The starting design was a 65-residue minibinder against a four helix bundle protein from Crocinitomicaceae. It sat with its first two helices and their connecting loop along the target's C-terminal helix.

Target sequence: MKPQDIKERSFEFALETLKLCKIIAENEREYIITKQLSRSSTSVGANIREARNAVSKNDFIHKLAISQKECDESLYWLELLTEFIERDYVEIVKLRKEALELLLILSSIILKTKQNANWKKR

Starting binder: MSPEEYLRVLAELEELFLERHARARARGNPPLDPERFMEAVAAFFGDEGDPEVERSIERMKRRAR

A model of the two together, with the target as the first chain:
């Protein structure tokens, strides 16, 4: 299977997470974790998009580092939801997997970019 | 990037994958897929189909067992 562009994957991650947050808020009346998760999950893709406007290698790395932080935070909230709510939502498991994959991909792009002397804006 | 630098980068990516894979398992998160991971990284940098990328995937599969 051909891997999707990380911009597309992060957009879908945000959209599916918002849908989950809406369902959990309604069904479980949980508003603290879902609010935090909604914010962090949407920030992942927003910062990837902003990296396209980077003016330097360090600026590009900085934007992706923010996305990486937000992705890790999203994973934490998803883990917390798994423990806090009693009902099983299969979508939490799927989103935890995607968050882990995005986090690892972002980390790898940053690592490889730091070692590329000929960085060019993409 | 010199061939030596390229191989060092791949080794660093492999170690990063293995660290995060082990951490995910310890926390009860779903296991990571080395093929999905490395293919996405390769796609970002335009390295799809590179034999060194394929060998890196196989090393990660063996070490992640």
């Amino acid at each position: 299977m051909k891997p999707q562009d990380i911009k597309e994957r992060s957009f879908e991650f945000a959209l599916e997470t918002l849908k989950l947050c809406k369902i959990i808020a309604e069904n479980e009346r949980e508003y603290i974790i879902t609010k935090q998760l909604s914010r962090s999950s949407t920030s992942v893709g927003a910062n990837i998009r902003e990296a396209r406007n980077a003016v330097s290698k360090n600026d590009f790395i900085h934007k992706l580092a923010i996305s990486q932080k937000e992705c890790d935070e999203s994973l934490y909230w998803l883990e917390l939801l798994t423990e806090f709510i009693e009902r099983d939502y299969v979508e939490i498991v799927k989103l935890r997997k995607e968050a882990l994959e995005l986090l690892l991909i972002l980390s790898s792009i940053i690592l490889k970019t730091k070692q590329n002397a000929n960085w060019k804006k993409r | 990037m010199s061939p030596e630098e390229y191989l060092r980068v791949l080794a660093e990516l492999e170690e990063l994958f293995l660290e995060r894979h082990a951490r995910a398992r310890a926390r009860g998160n779903p296991p990571l897929d080395p093929e999905r991971f490395m293919e996405a990284v390769a796609a970002f940098f335009g390295d799809e189909g590179d034999p060194e990328v394929e060998r890196s995937i196989e090393r990660m599969k063996r070490r992640a067992r």

Binder L13, L16, F17 and F37 covered the patch around target L104 and S108, while binder F44 and F45 met target I109. The connecting loop lay near target R96 and L100. All structures and shifts in binding here were computed, not measured. Each mutant was built on the baseline, meaning the best design up to that point.

## Mutant 1: N29L

N29L came out ahead in the prediction and became the baseline. This loop asparagine had hydrogen-bonded to target E79 and R96, whereas leucine simply rested against R96. Nonpolar contact with the arginine's hydrocarbon stem may have been worth more than hydrogen bonds that compete with water.

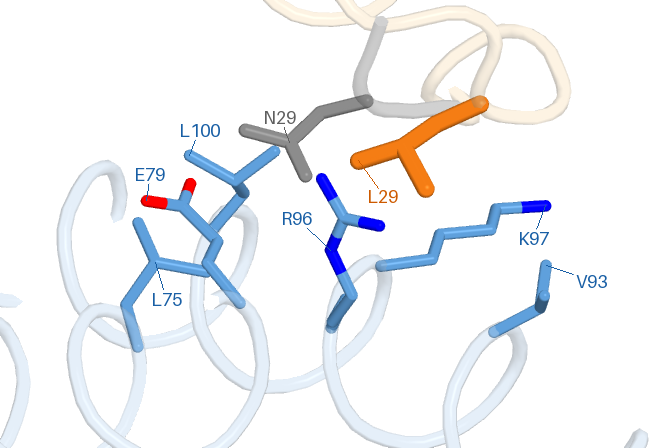
N29L near target E79, R96 and L100, with the old side chain gray, the new one orange and target residues blue. Here and below, any dashes link polar atoms that lie close in one sampled model; the description keeps to bonds found in a majority of the models.

## Mutant 2: P31W

With P31W, predicted binding was reduced. The loop's backbone hydrogen bond to target K97 disappeared, and tryptophan only grazed that residue. Proline's restricted backbone may have helped shape the loop.

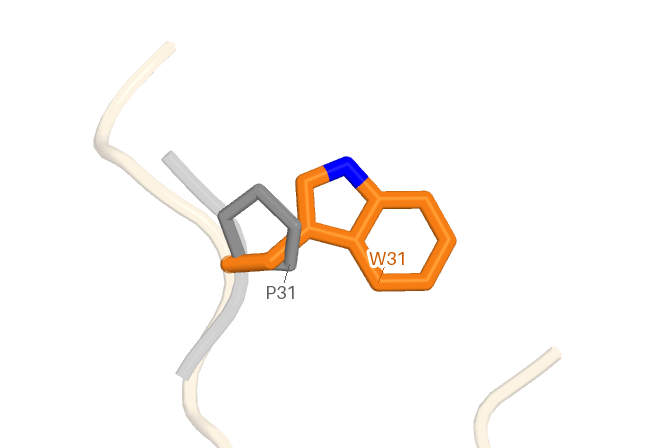
P31W, with no target residue near enough to draw.

## Mutant 3: F44Y and F45I

Together, F44Y and F45I were predicted to impair binding severely. On helix 2, tyrosine kept the contacts with target F60 and I109 and added I6. Isoleucine retained target K112 but lost I109 and a backbone hydrogen bond to R122. Those losses could matter, though neither change was tested alone.

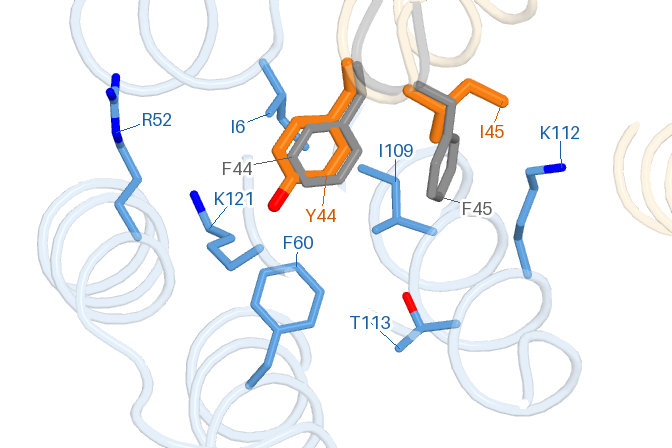
F44Y and F45I beside target I6, F60, I109 and K112.

## Mutant 4: F37E

The modelled interface deteriorated with F37E. This helix 2 ring had spanned target L104, I105 and S108. Glutamate still touched L104 and hydrogen-bonded to S108, but let go of I105. The new bond probably could not repay the cost of placing a charge in a greasy patch.

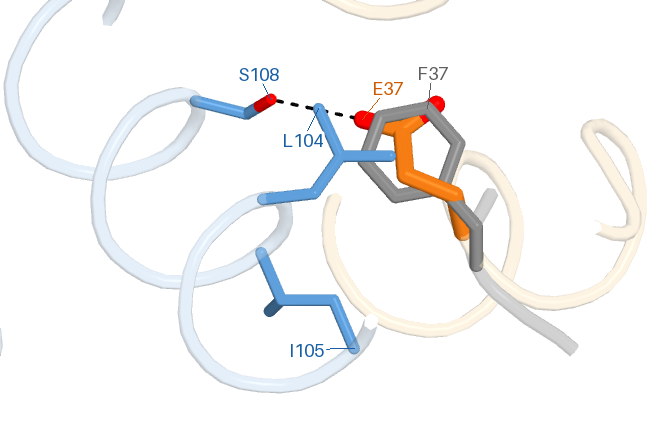
F37E against target L104, I105 and S108.

## Mutant 5: L29Q

L29Q fell far behind the baseline in the prediction. Glutamine traded leucine's contact with target R96 for a hydrogen bond to E79 and contact with L100. It resembled the original asparagine, again suggesting that an amide suited this spot less well.

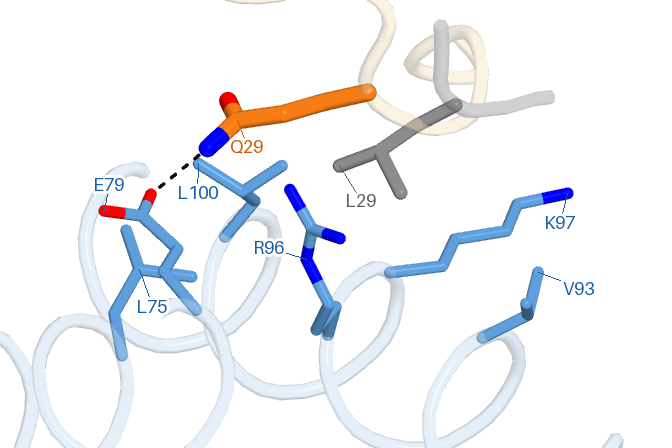
L29Q near target E79, R96 and L100.

## Mutant 6: F44D

F44D was expected to reduce affinity sharply. Phenylalanine had nestled against target F60 and I109, and a short, charged aspartate is a poor substitute beside such hydrophobic residues. That explanation remains an inference, because the mutant could not be placed reliably on the target.

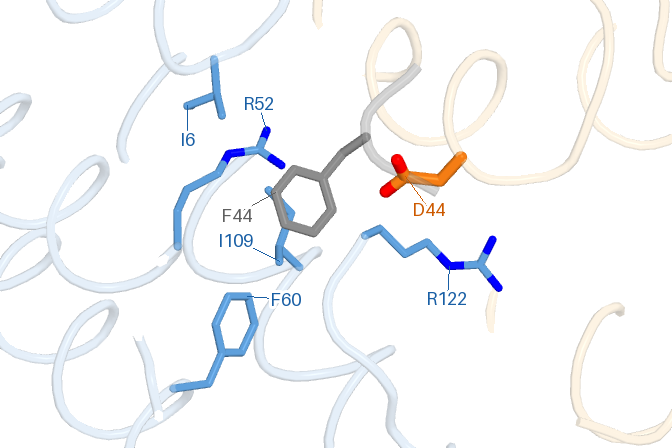
F44D overlaid on the baseline's pose, near target F60 and I109.

## Mutant 7: R36N and F44M

Predicted binding was greatly reduced by R36N with F44M. At helix 2 position 36, salt bridges to target E98 and E101 gave way to hydrogen bonds with R9 and E101, also removing a positive charge from beside R9. Methionine kept target I109 but lost F60. Either change, or both, could have been responsible.

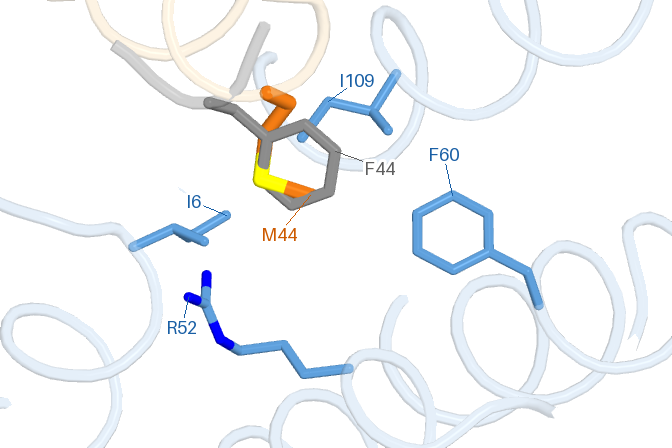
F44M with target I6, F60 and I109.

## Mutant 8: L32S

L32S made the modelled interface deteriorate markedly. This loop leucine had only brushed target K97, L100, E101 and L104. With serine, the binder sat differently, and the new residue hydrogen-bonded to target E79. Leucine may have helped seat the loop despite its light contacts.

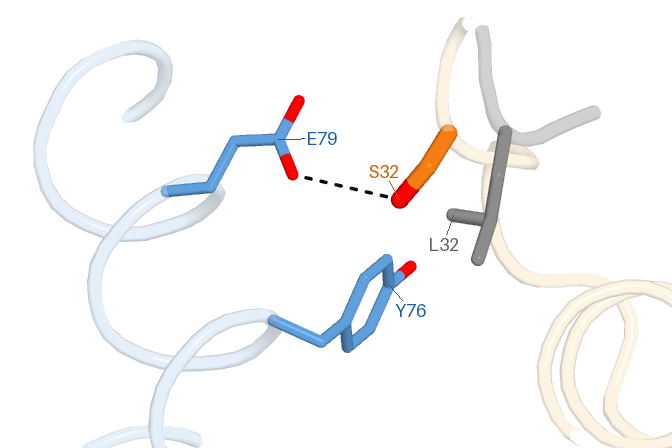
L32S near target Y76 and E79, with the old binder overlaid on the new pose.

## Mutant 9: A24S

A24S came out behind in the prediction. Both residues, on helix 1, made only glancing contact with target L100. Elsewhere, binder E39 lost touch with target P3, but the contacts offer no clear explanation.

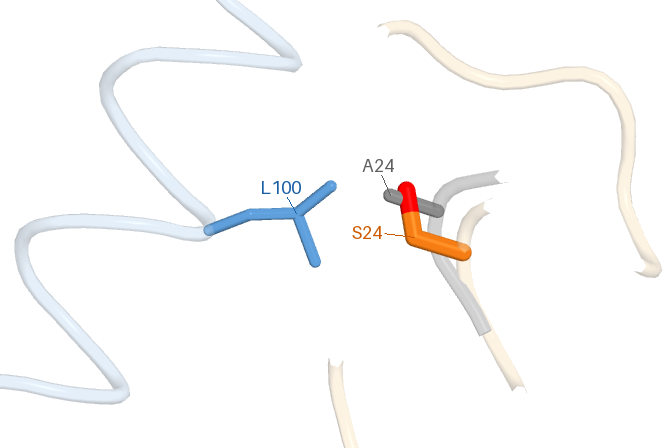
A24S beside target L100.

## Mutant 10: P31E

P31E was predicted to impair binding. The backbone hydrogen bond to target K97 survived this time, so its loss cannot explain both substitutions here. Losing proline's rigidity would fit both.

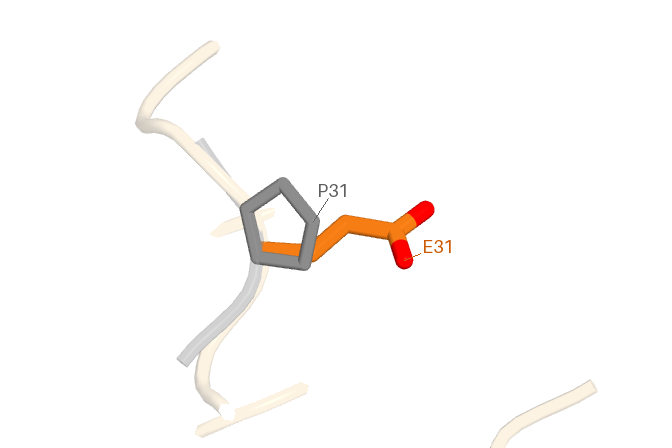
P31E, with no target residue within drawing range.

## Mutant 11: F17L and R36Q

Combining F17L and R36Q was expected to reduce affinity substantially. F17, on helix 1, had leaned on target L104, and R36 had paired with target E98 and E101. A smaller hydrophobe and a lost charge are both plausible causes, but no dependable binding arrangement emerged to inspect.

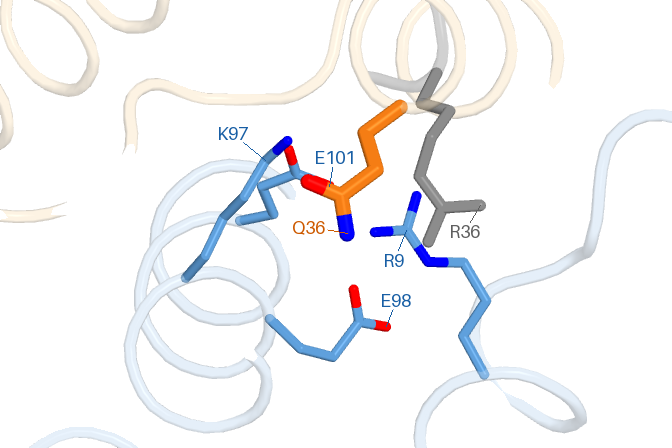
R36Q overlaid on the baseline's pose, near target R9, E98 and E101.

## Mutant 12: F45S

F45S reduced predicted binding. Serine stayed against target K112 and hydrogen-bonded to it, but the I109 contact and the backbone bond to target R122 were gone. A large ring apparently served this position better than a small polar group.

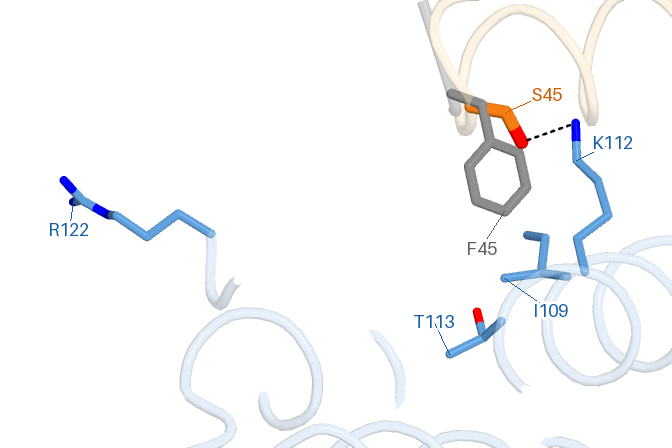
F45S among target I109, K112 and R122.

## Mutant 13: P3R and R27L

P3R with R27L was expected to enhance affinity, and both helix 1 changes entered the baseline. Binder position 3 made no consistent target contact in either form. Position 27 exchanged a salt bridge to target E79 for faint contact with E79 and R96, while binder R20 and L32 settled against target L104 and E101, respectively. The benefit may have been indirect, and cannot be assigned to either change alone.

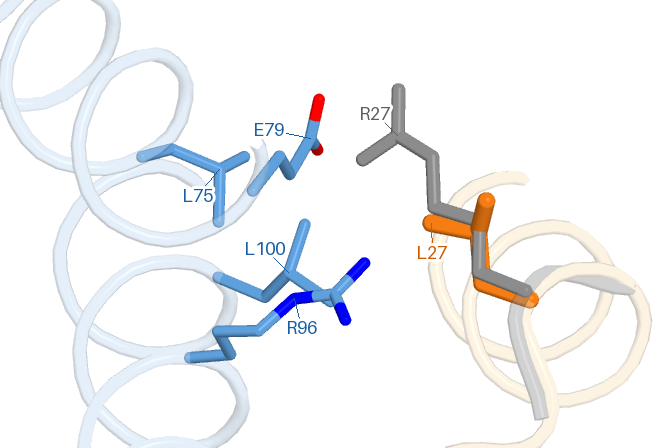
R27L near target L75, E79, R96 and L100.

## Mutant 14: D47N

The modelled interface deteriorated badly with D47N. This aspartate, in the loop after helix 2, had formed a salt bridge with target K112, which asparagine scarcely reached. Since the two side chains are similar in size, charge was probably what counted.

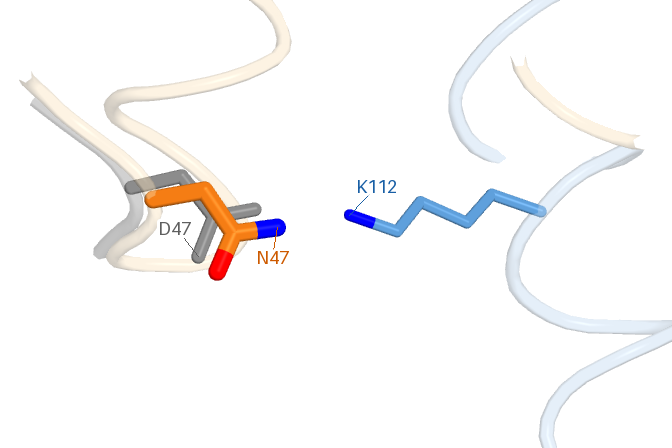
D47N beside target K112.

## Mutant 15: L13M and A40K

L13M plus A40K landed far behind in the prediction. L13, on helix 1, had touched target S108, and A40, on helix 2, had touched target I105. A long, charged lysine might not fit where alanine did, but the mutant's placement was uncertain and methionine could also have contributed.

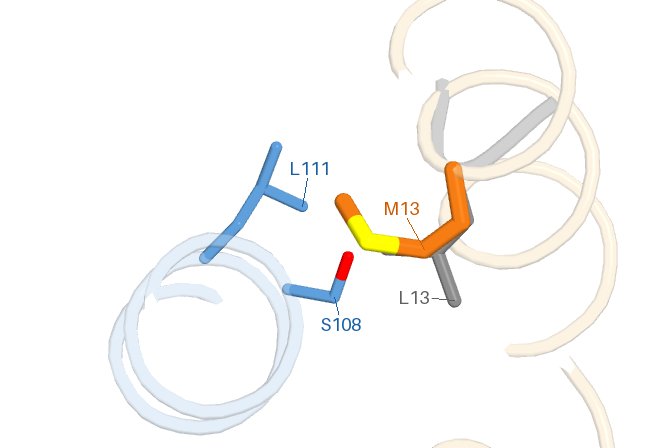
L13M overlaid on the baseline's pose, beside target S108 and L111.

## Mutant 16: L29E

L29E was predicted to impair binding strongly. Glutamate turned leucine's contact with target R96 into a salt bridge, but brought its negative charge close to target E79. Repulsion may have added to the cost of removing leucine, which outperformed every polar residue tried here.

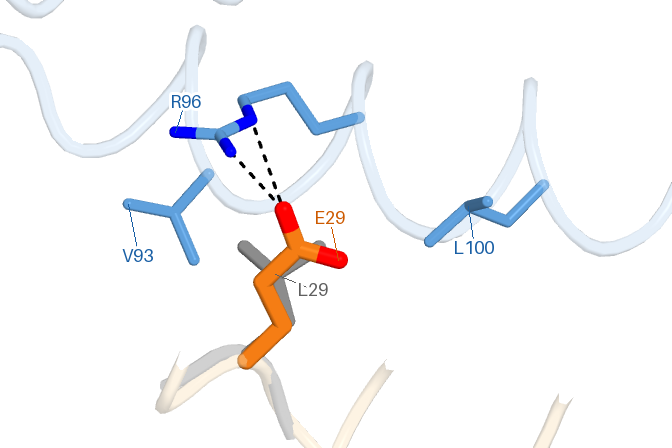
L29E near target V93, R96 and L100.

## Mutant 17: R20Y

Predicted binding was greatly improved by R20Y, which was kept. On helix 1, arginine had contacted target L104, while tyrosine spread across L100, L103 and L104. Binder R23 also gained a salt bridge to target D72. An aromatic ring likely covered these leucines better than a flexible, charged chain.

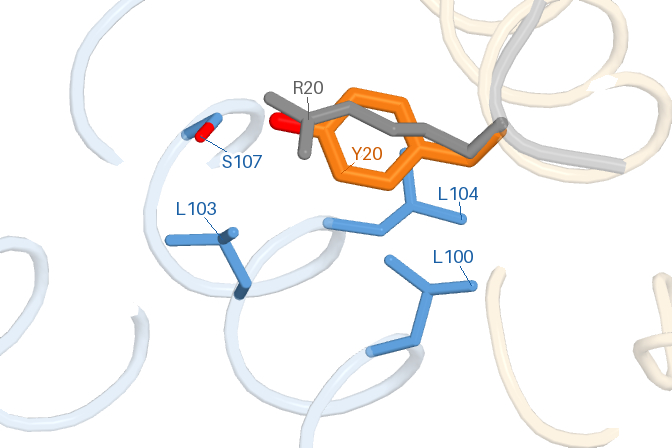
R20Y against target L100, L103, L104 and S107.

## The final design and what the target favors

The best design carried P3R, R20Y, R27L and N29L. It came out far ahead of the start in the prediction, with a confidently modelled interface.

Final binder: MSREEYLRVLAELEELFLEYHARARALGLPPLDPERFMEAVAAFFGDEGDPEVERSIERMKRRAR

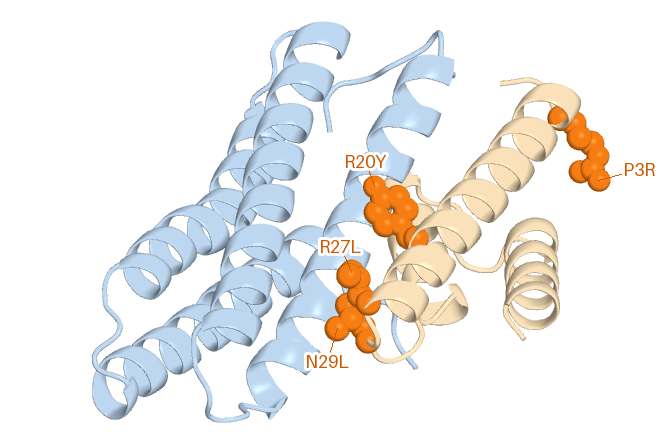
The final complex, with the target pale blue, the binder pale orange and side chains that differ from the start as orange spheres.

The predictions favor a hydrophobic face along the target's C-terminal helix: binder Y20 over target L100, L103 and L104, binder F37 over target L104 and I105, and binder F44 and F45 around target I109. In the binder's connecting loop, they favor leucine at 29 and 32 and proline at 31. Binder position 47 should stay acidic to meet target K112. Binder R36 paired with target E98 and E101, although its contribution was never isolated.

The main things to avoid are neutralizing binder D47 and putting small polar or charged residues at the hydrophobic positions. There, even a new hydrogen bond or salt bridge did not preserve predicted binding.